# Substitutions in a nanobody against a Calocera YCII-related protein

The target is a YCII-related domain-containing protein from Calocera.

Target sequence: MSSSALPSRTFLIYAPDLPDAAPRRAKVRPAHLAGNTERMDSGIFMLGGALLDEEGKMVGSSIVMRAESIDEVKAYVAQDVYFTDGVWDPEKLIITEFKAAPRAPPS

Starting nanobody, numbered sequentially: DVQLQASGGGSVQAGGSLRLSCVASQNVKLLLNAGWYRQVPGSQRERVALILPKGQIYAGSVEGRFTISRDNAKNSIYLQMNNLKPEDSAVYYCRAVGLSDYWGQGTQVTVSS

Computed backbone of the complex, before any changes:
């Protein structure tokens, strides 16, 4: 199921939606979530969620993902249903290496 | 590197049709997300059509008149342009976009009134 060790590098995916993507996003969202269950459960996705506009509507996604290289992240993006089915805007997609700041424990 | 070759431009009368082609080199998976763009001298390139693995998106000015398509066996995309208008006159470029970003050479389309 999970590997015994997670990759040490992390990457930010910032994926705004195409204009008019809302119906397509709603249609394929169950498949998107199902396709990412193992990555969420294993900790490959450190964080993932929808970007919201001022009215609380989903207008994109952001993911912080562990991987050994940016090419591995690109391979994931290429097969996600949000990419293949025209939800994410390929012209606005940003993938960049990410370094999380240390966080103090809650008091 | 990647080479995209656009062709099929020419001169037509208003109301006419043209079909543009764009062929990618053999080492390229770049036509998964690809598009056609156009540019009039002195202006920015504008997106005309985008083809995705499971759909297409068009600029409002060409919707219903232009159709983008793909032939995976030939590593090619096409733009069928019907009911052409003088304002469609431009240099047309194909582009592979998303996880990589490559442009073809332009092909001139000229529509006479």
């Amino acid at each position: 199921m999970s590997s015994s060790a997670l990759p040490s590098r992390t990457f930010l995916i910032y994926a705004p939606d195409l204009p008019d993507a809302a119906p397509r996003r709603a249609k394929v969202r169950p498949a998107h979530l199902a396709g990412n269950t193992e990555r969420m459960d294993s900790g490959i996705f450190m964080l993932g969620g929808a970007l919201l506009d001022e009215e609380g509507k989903m207008v994109g996604s952001s993911i912080v993902m562990r991987a050994e290289s940016i090419d591995e992240v690109k391979a994931y993006v290429a097969q996600d249903v949000y990419f293949t089915d025209g939800v994410w805007d390929p012209e606005k997609l940003i993938i960049t290496e990410f370094k999380a700041a240390p966080r103090a424990p809650p008091s | 590197d990647v080479q995209l070759q656009a062709s099929g431009g020419g001169s037509v009368q208003a109301g006419g049709s043209l079909r543009l082609s764009c062929v990618a080199s053999q080492n390229v998976k770049l036509l998964l997300n690809a598009g056609w763009y156009r540019q009039v001298p002195g202006s920015q390139r504008e997106r005309v059509a985008l083809i995705l693995p499971k759909g297409q998106i068009y600029a409002g000015s060409v919707e219903g008149r232009f159709t983008i398509s793909r032939d995976n066996a030939k590593n090619s995309i096409y733009l069928q342009m019907n009911n052409l208008k003088p304002e469609d006159s431009a240099v047309y470029y194909c582009r592979a976009v998303g996880l990589s970003d490559y442009w073809g050479q332009g092909t001139q389309v000229t529509v006479s009134s």

Nothing here is measured: every structure and every effect on binding is a computed prediction.

## Round 1: P53R

The starting nanobody is the first template, the design to beat. Its CDR2 residue Pro53 rests against target Thr84. In short, what is the expected effect of P53R on binding?

Prediction: It is expected to diminish binding, and the template stays. The variant cannot be placed reliably on the target. Trading a rigid ring for a long, charged side chain may unsettle this version of the loop.

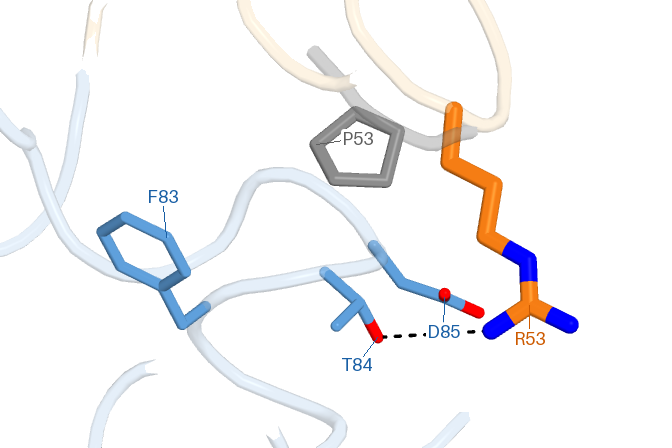
P53R near target Phe83, Thr84 and Asp85, with the old side chain gray, the new one orange and target residues blue. The close-ups each come from a single predicted structure, whose polar contacts are dashed; the description keeps to bonds found in a majority of the models.

## Round 2: L52A and P53K

In CDR2, Leu52 contacts target Pro90, and Pro53 contacts target Thr84. Is the pair L52A and P53K neutral for binding?

Prediction: No, it should be beneficial, and it becomes the template. Ala52 only grazes target Phe83 through Gly86. Lys53 lies against Thr84 and adds a backbone-to-backbone hydrogen bond to it, while binder Lys54 loses its salt bridge to target Asp85. The loop may sit closer, though this round cannot credit either substitution alone.

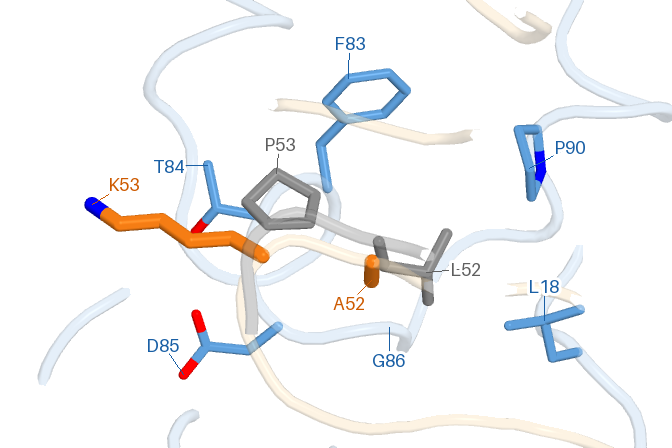
L52A and P53K near target Leu18, Phe83 through Gly86, and Pro90.

## Round 3: V97R

Val97 in CDR3 sits against target Pro90 and Glu91. How does V97R change affinity?

Prediction: It probably lowers it sharply, so Val97 stays. No dependable complex emerges. Although the nearby glutamate offers an opposite charge, the site seems to suit a compact, nonpolar side chain.

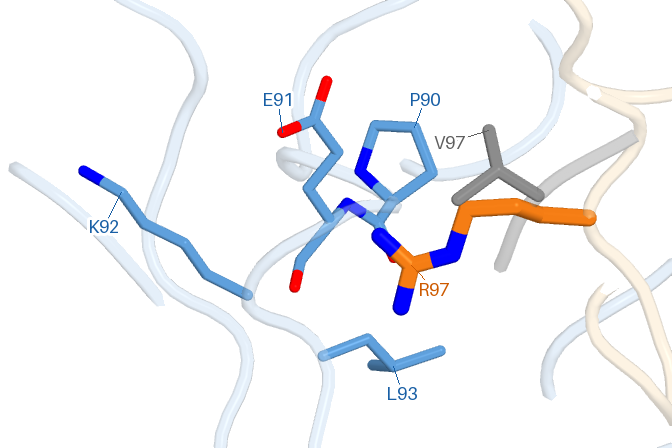
V97R, overlaid on the template's pose, near target Pro90 through Leu93.

## Round 4: G98L

Gly98 in CDR3 just brushes target Phe83, Pro90 and Leu93. Does G98L make this a better binder?

Prediction: No, it is modelled as a much worse one and is dropped. Its position on the target becomes uncertain. There may be too little room for leucine, or the loop may need a backbone shape that glycine allows.

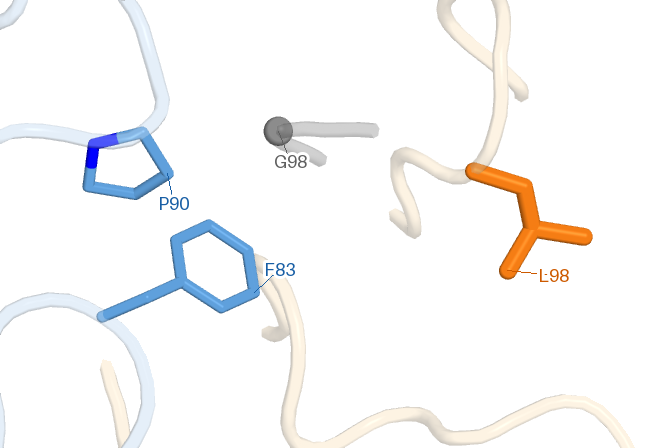
G98L, overlaid on the template's pose, near target Phe83 and Pro90.

## Round 5: I57L

Ile57 in CDR2 touches target Leu18. Does the I57L variant enhance binding?

Prediction: No, expected binding is about the same, and Ile57 stays. Leucine keeps the Leu18 contact and also reaches target Arg24. The two side chains match in size and nonpolar character, so they probably do much the same job.

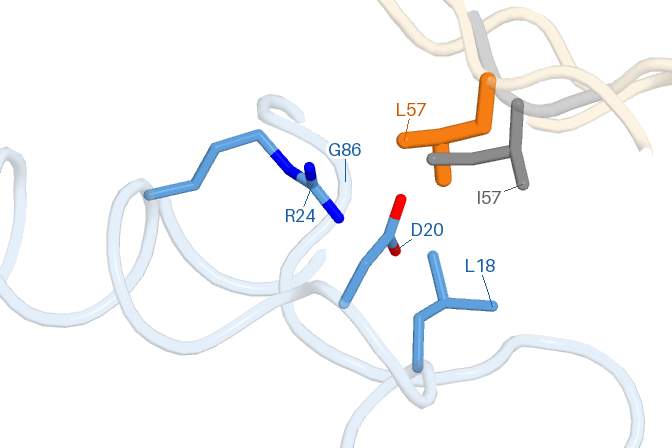
I57L near target Leu18, Asp20, Arg24 and Gly86.

## Round 6: N33S and G98S

Asn33 in CDR1 lies against target Phe83 and Pro90 and hydrogen-bonds to the Phe83 backbone. Gly98 skims those residues and target Leu93. What is the expected effect of N33S with G98S?

Prediction: They are expected to diminish binding greatly, and neither is kept. The variant has no trustworthy placement. Serine may be too short at 33, or unable to stand in for glycine at 98; the pair does not separate these possibilities.

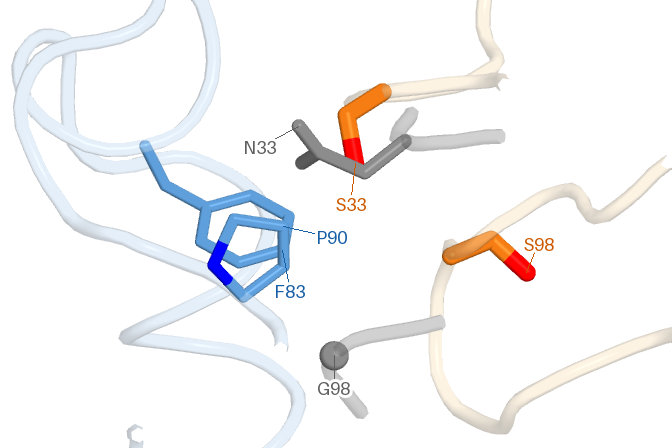
N33S and G98S near target Phe83 and Pro90.

## Round 7: L50I and R95G

Leu50 in CDR2 contacts target Leu18 and Pro90, while Arg95 in CDR3 forms a salt bridge with target Glu91. Are L50I and R95G together neutral?

Prediction: No, they are expected to be highly detrimental, so the template stands. The arrangement of the complex is left in doubt. Glycine removes a charged partner for Glu91 and isoleucine reshapes a nonpolar contact; either could be responsible.

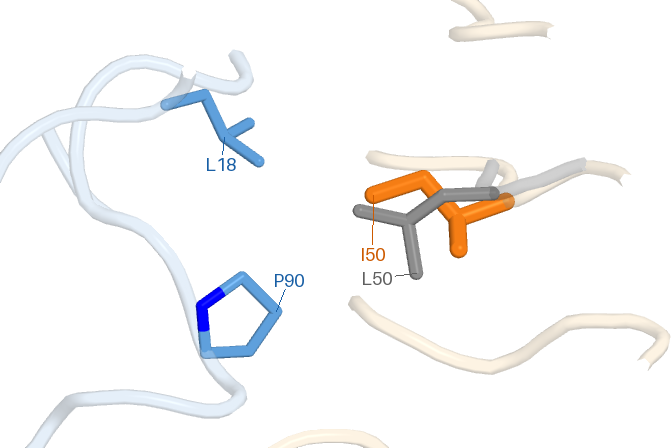
L50I, overlaid on the template's pose, near target Leu18 and Pro90.

## Round 8: K54R

Lys54 in CDR2 touches target Asp85, and its backbone hydrogen-bonds to that of target Thr84. How does K54R change affinity?

Prediction: It probably raises it, and Arg54 joins the template. Arginine keeps those contacts, adds another hydrogen bond to Thr84 and restores the salt bridge with Asp85. Its broad guanidinium group likely engages both residues more readily than lysine's amine can.

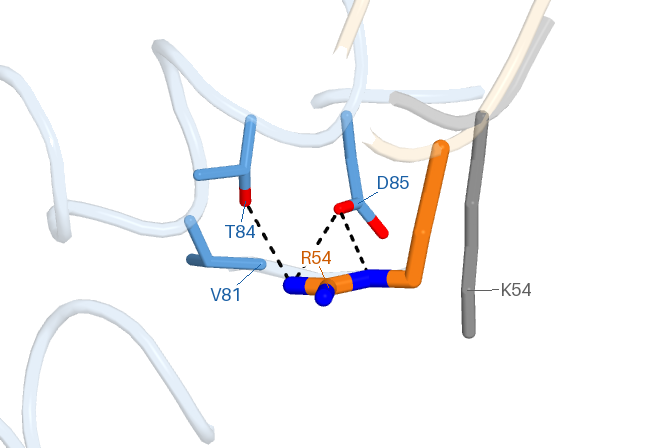
K54R near target Val81, Thr84 and Asp85.

## Round 9: I57Y

In the current template, Ile57 leans on target Arg24. Does I57Y make this a better binder?

Prediction: Yes, it is modelled as a much better one and is carried forward. Tyr57 lies along target Leu18, Pro19 and Asp20. Its large, flat ring plausibly covers this loop more fully than isoleucine or leucine can.

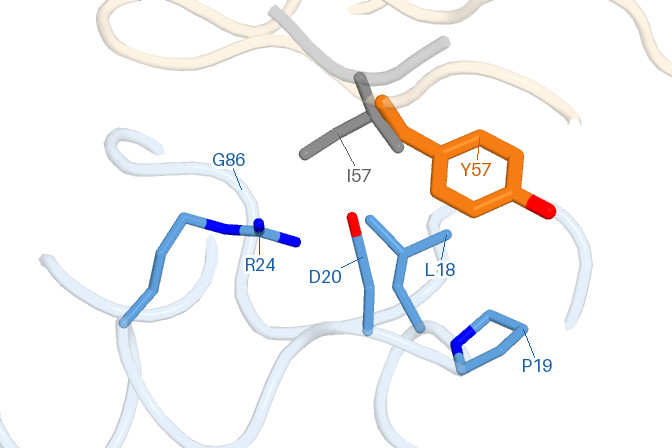
I57Y near target Leu18, Pro19, Asp20, Arg24 and Gly86.

## Round 10: K53H and R54Y

Lys53 and Arg54 both hydrogen-bond to target Thr84, and Arg54 pairs with target Asp85. Does the variant with K53H and R54Y enhance binding?

Prediction: No, it is expected to reduce binding severely and is set aside. No convincing bound structure results. Tyrosine cannot form the salt bridge, and adjacent rings may crowd the loop, but each substitution's share is unknown.

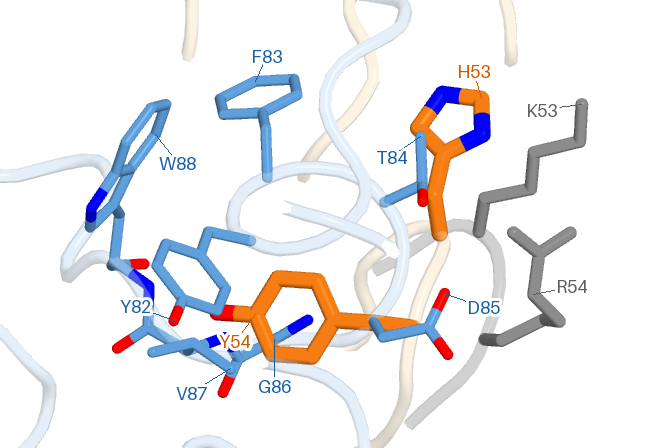
K53H and R54Y, overlaid on the template's pose, near target Tyr82 through Trp88.

## Round 11: V28I

Val28 in CDR1 makes no consistent contact with the target. What is the expected effect of V28I?

Prediction: It is expected to have essentially no effect, and Val28 stays. Isoleucine does not engage the target either, so its extra carbon presumably adds nothing to the interface.

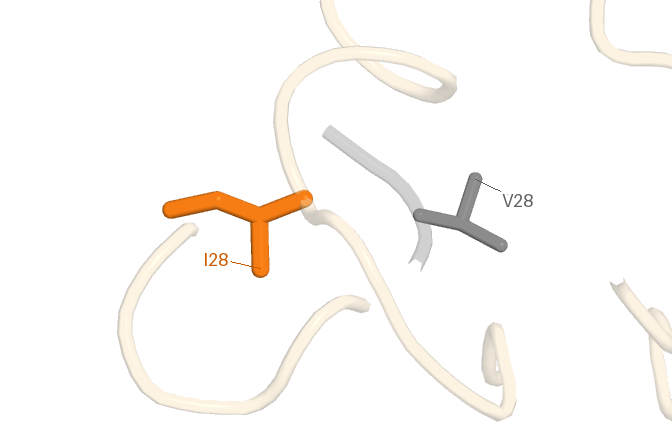
V28I, with the template overlaid on the variant's pose and no target residue close enough to draw.

## Round 12: Y57D

Tyr57 covers target Leu18, Pro19 and Asp20. Is Y57D a neutral change?

Prediction: No, it should be strongly detrimental, so Tyr57 remains. Aspartate still touches Leu18 and forms a salt bridge with target Arg24, but loses Pro19 and Asp20. The charge pair apparently cannot replace the ring's broad contact.

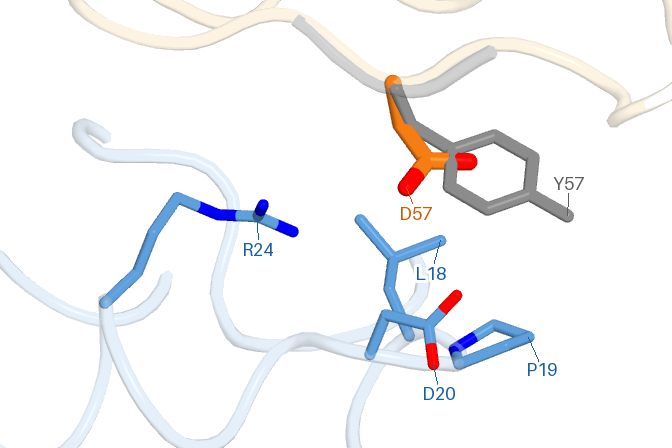
Y57D near target Leu18, Pro19, Asp20 and Arg24.

## Round 13: A52L

Ala52 lightly touches target Phe83 through Gly86. How does A52L, a return to the starting residue, change affinity?

Prediction: It probably lowers it steeply, and Ala52 is retained. The variant finds no reliable fit. Leucine is accommodated in the starting loop, but the remodelled CDR2 seems to need a small residue here, which suggests that L52A contributes to the gain in round 2.

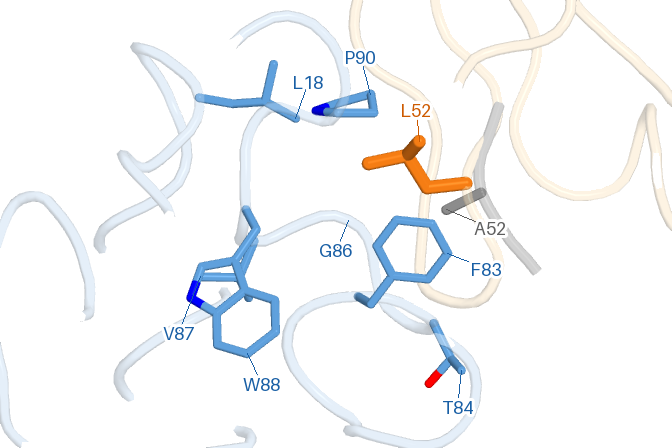
A52L, overlaid on the template's pose, near target residues including Phe83, Thr84, Gly86 and Pro90.

## Round 14: G55E

Gly55 in CDR2 makes glancing contact with target Asp85. Does G55E make this a better binder?

Prediction: No, it is modelled as a far worse one, so Gly55 stays. How the variant would dock is unclear. Glutamate may be repelled by Asp85, or the turn may depend on glycine's flexibility.

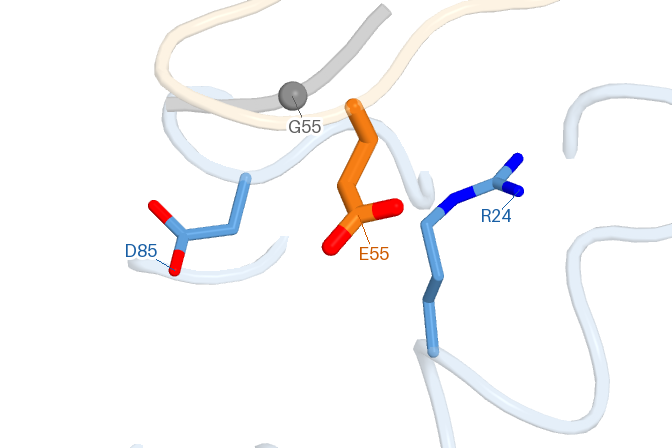
G55E near target Arg24 and Asp85.

## Round 15: G98T

Gly98 lies at the edge of contact with target Phe83, Pro90 and Leu93. Does the G98T variant enhance binding?

Prediction: No, it is expected to reduce binding greatly and is not kept. Thr98 makes no lasting target contact, and the interface shifts. Binder Asn33 gains a hydrogen bond to the Phe83 backbone, Ala52 gains contact with Asp85, and Arg95 with Glu91. Meanwhile, binder Arg54 loses its added hydrogen bond to Thr84, Tyr57 leaves Asp20, and Val97 leaves Glu91. As with leucine, replacing glycine seems to disturb how the nanobody sits.

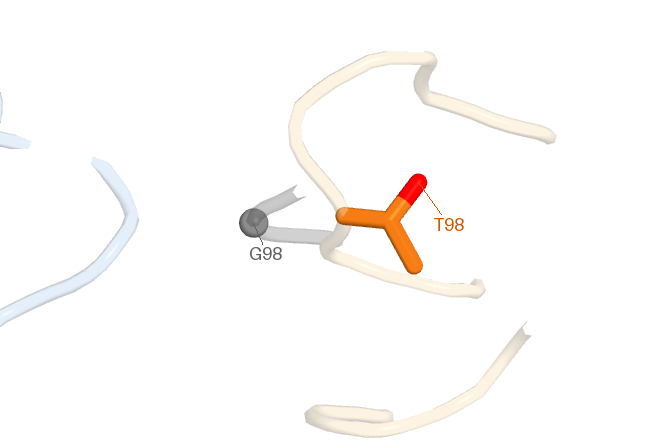
G98T, with the template overlaid on the variant's pose and no target residue close enough to draw.

## Round 16: N33V

Asn33 rests against target Phe83 and Pro90. What is the expected effect of N33V?

Prediction: It is expected to diminish binding greatly, and Asn33 stays. The complex cannot be modelled with confidence. Valine branches near the backbone and lacks asparagine's polar amide, so either shape or polarity may matter.

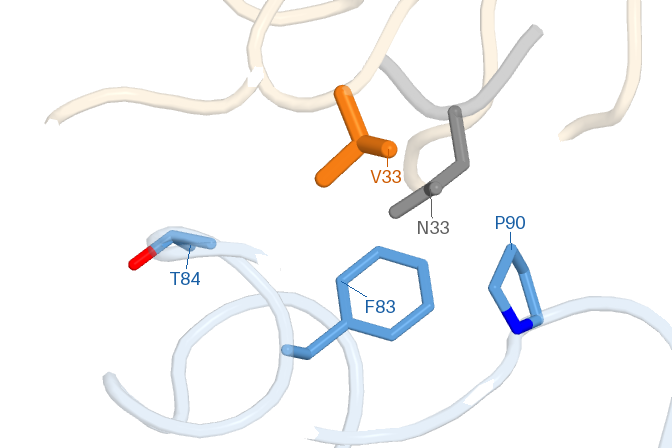
N33V near target Phe83, Thr84 and Pro90.

## The resulting design

The best design is the template from round 9, carrying L52A, P53K, K54R and I57Y, all in CDR2. It is predicted to bind far better than the starting nanobody, with a confidently modelled interface.

Final sequence: DVQLQASGGGSVQAGGSLRLSCVASQNVKLLLNAGWYRQVPGSQRERVALIAKRGQYYAGSVEGRFTISRDNAKNSIYLQMNNLKPEDSAVYYCRAVGLSDYWGQGTQVTVSS

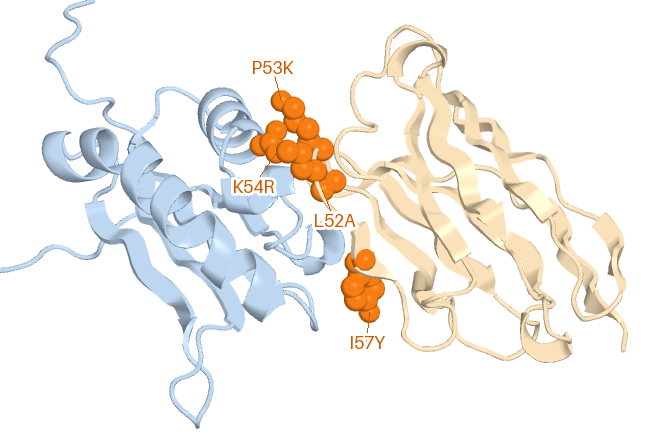
The final complex, with the target pale blue, the binder pale orange and side chains that differ from the start as orange spheres.

## What does this target want from a binder?

The predictions favor an aromatic ring at binder position 57 to cover target Leu18 through Asp20. Against target Thr84 and Asp85, they favor a small residue at 52, a backbone hydrogen bond from Lys53, and arginine at 54.

They also favor keeping the inherited contacts. Binder Asn33, Leu50 and Val97 surround target Pro90, with Asn33 also meeting Phe83. Target Glu91 takes a hydrogen bond from binder Tyr37 and salt bridges from Arg47 and Arg95, and Arg47 also pairs with target Asp89. Binder Leu99 offers a nonpolar side chain to target Lys74, Val77, Ala78 and Phe83. Of these, Tyr37, Arg47 and Leu99 are never varied, and Leu50 and Arg95 only together.

The predictions argue against replacing binder Gly55 or Gly98, adding bulk at 52, or putting valine at 33. They also disfavor aspartate at 57 and arginine at 97, even though the target offers an opposite charge near each.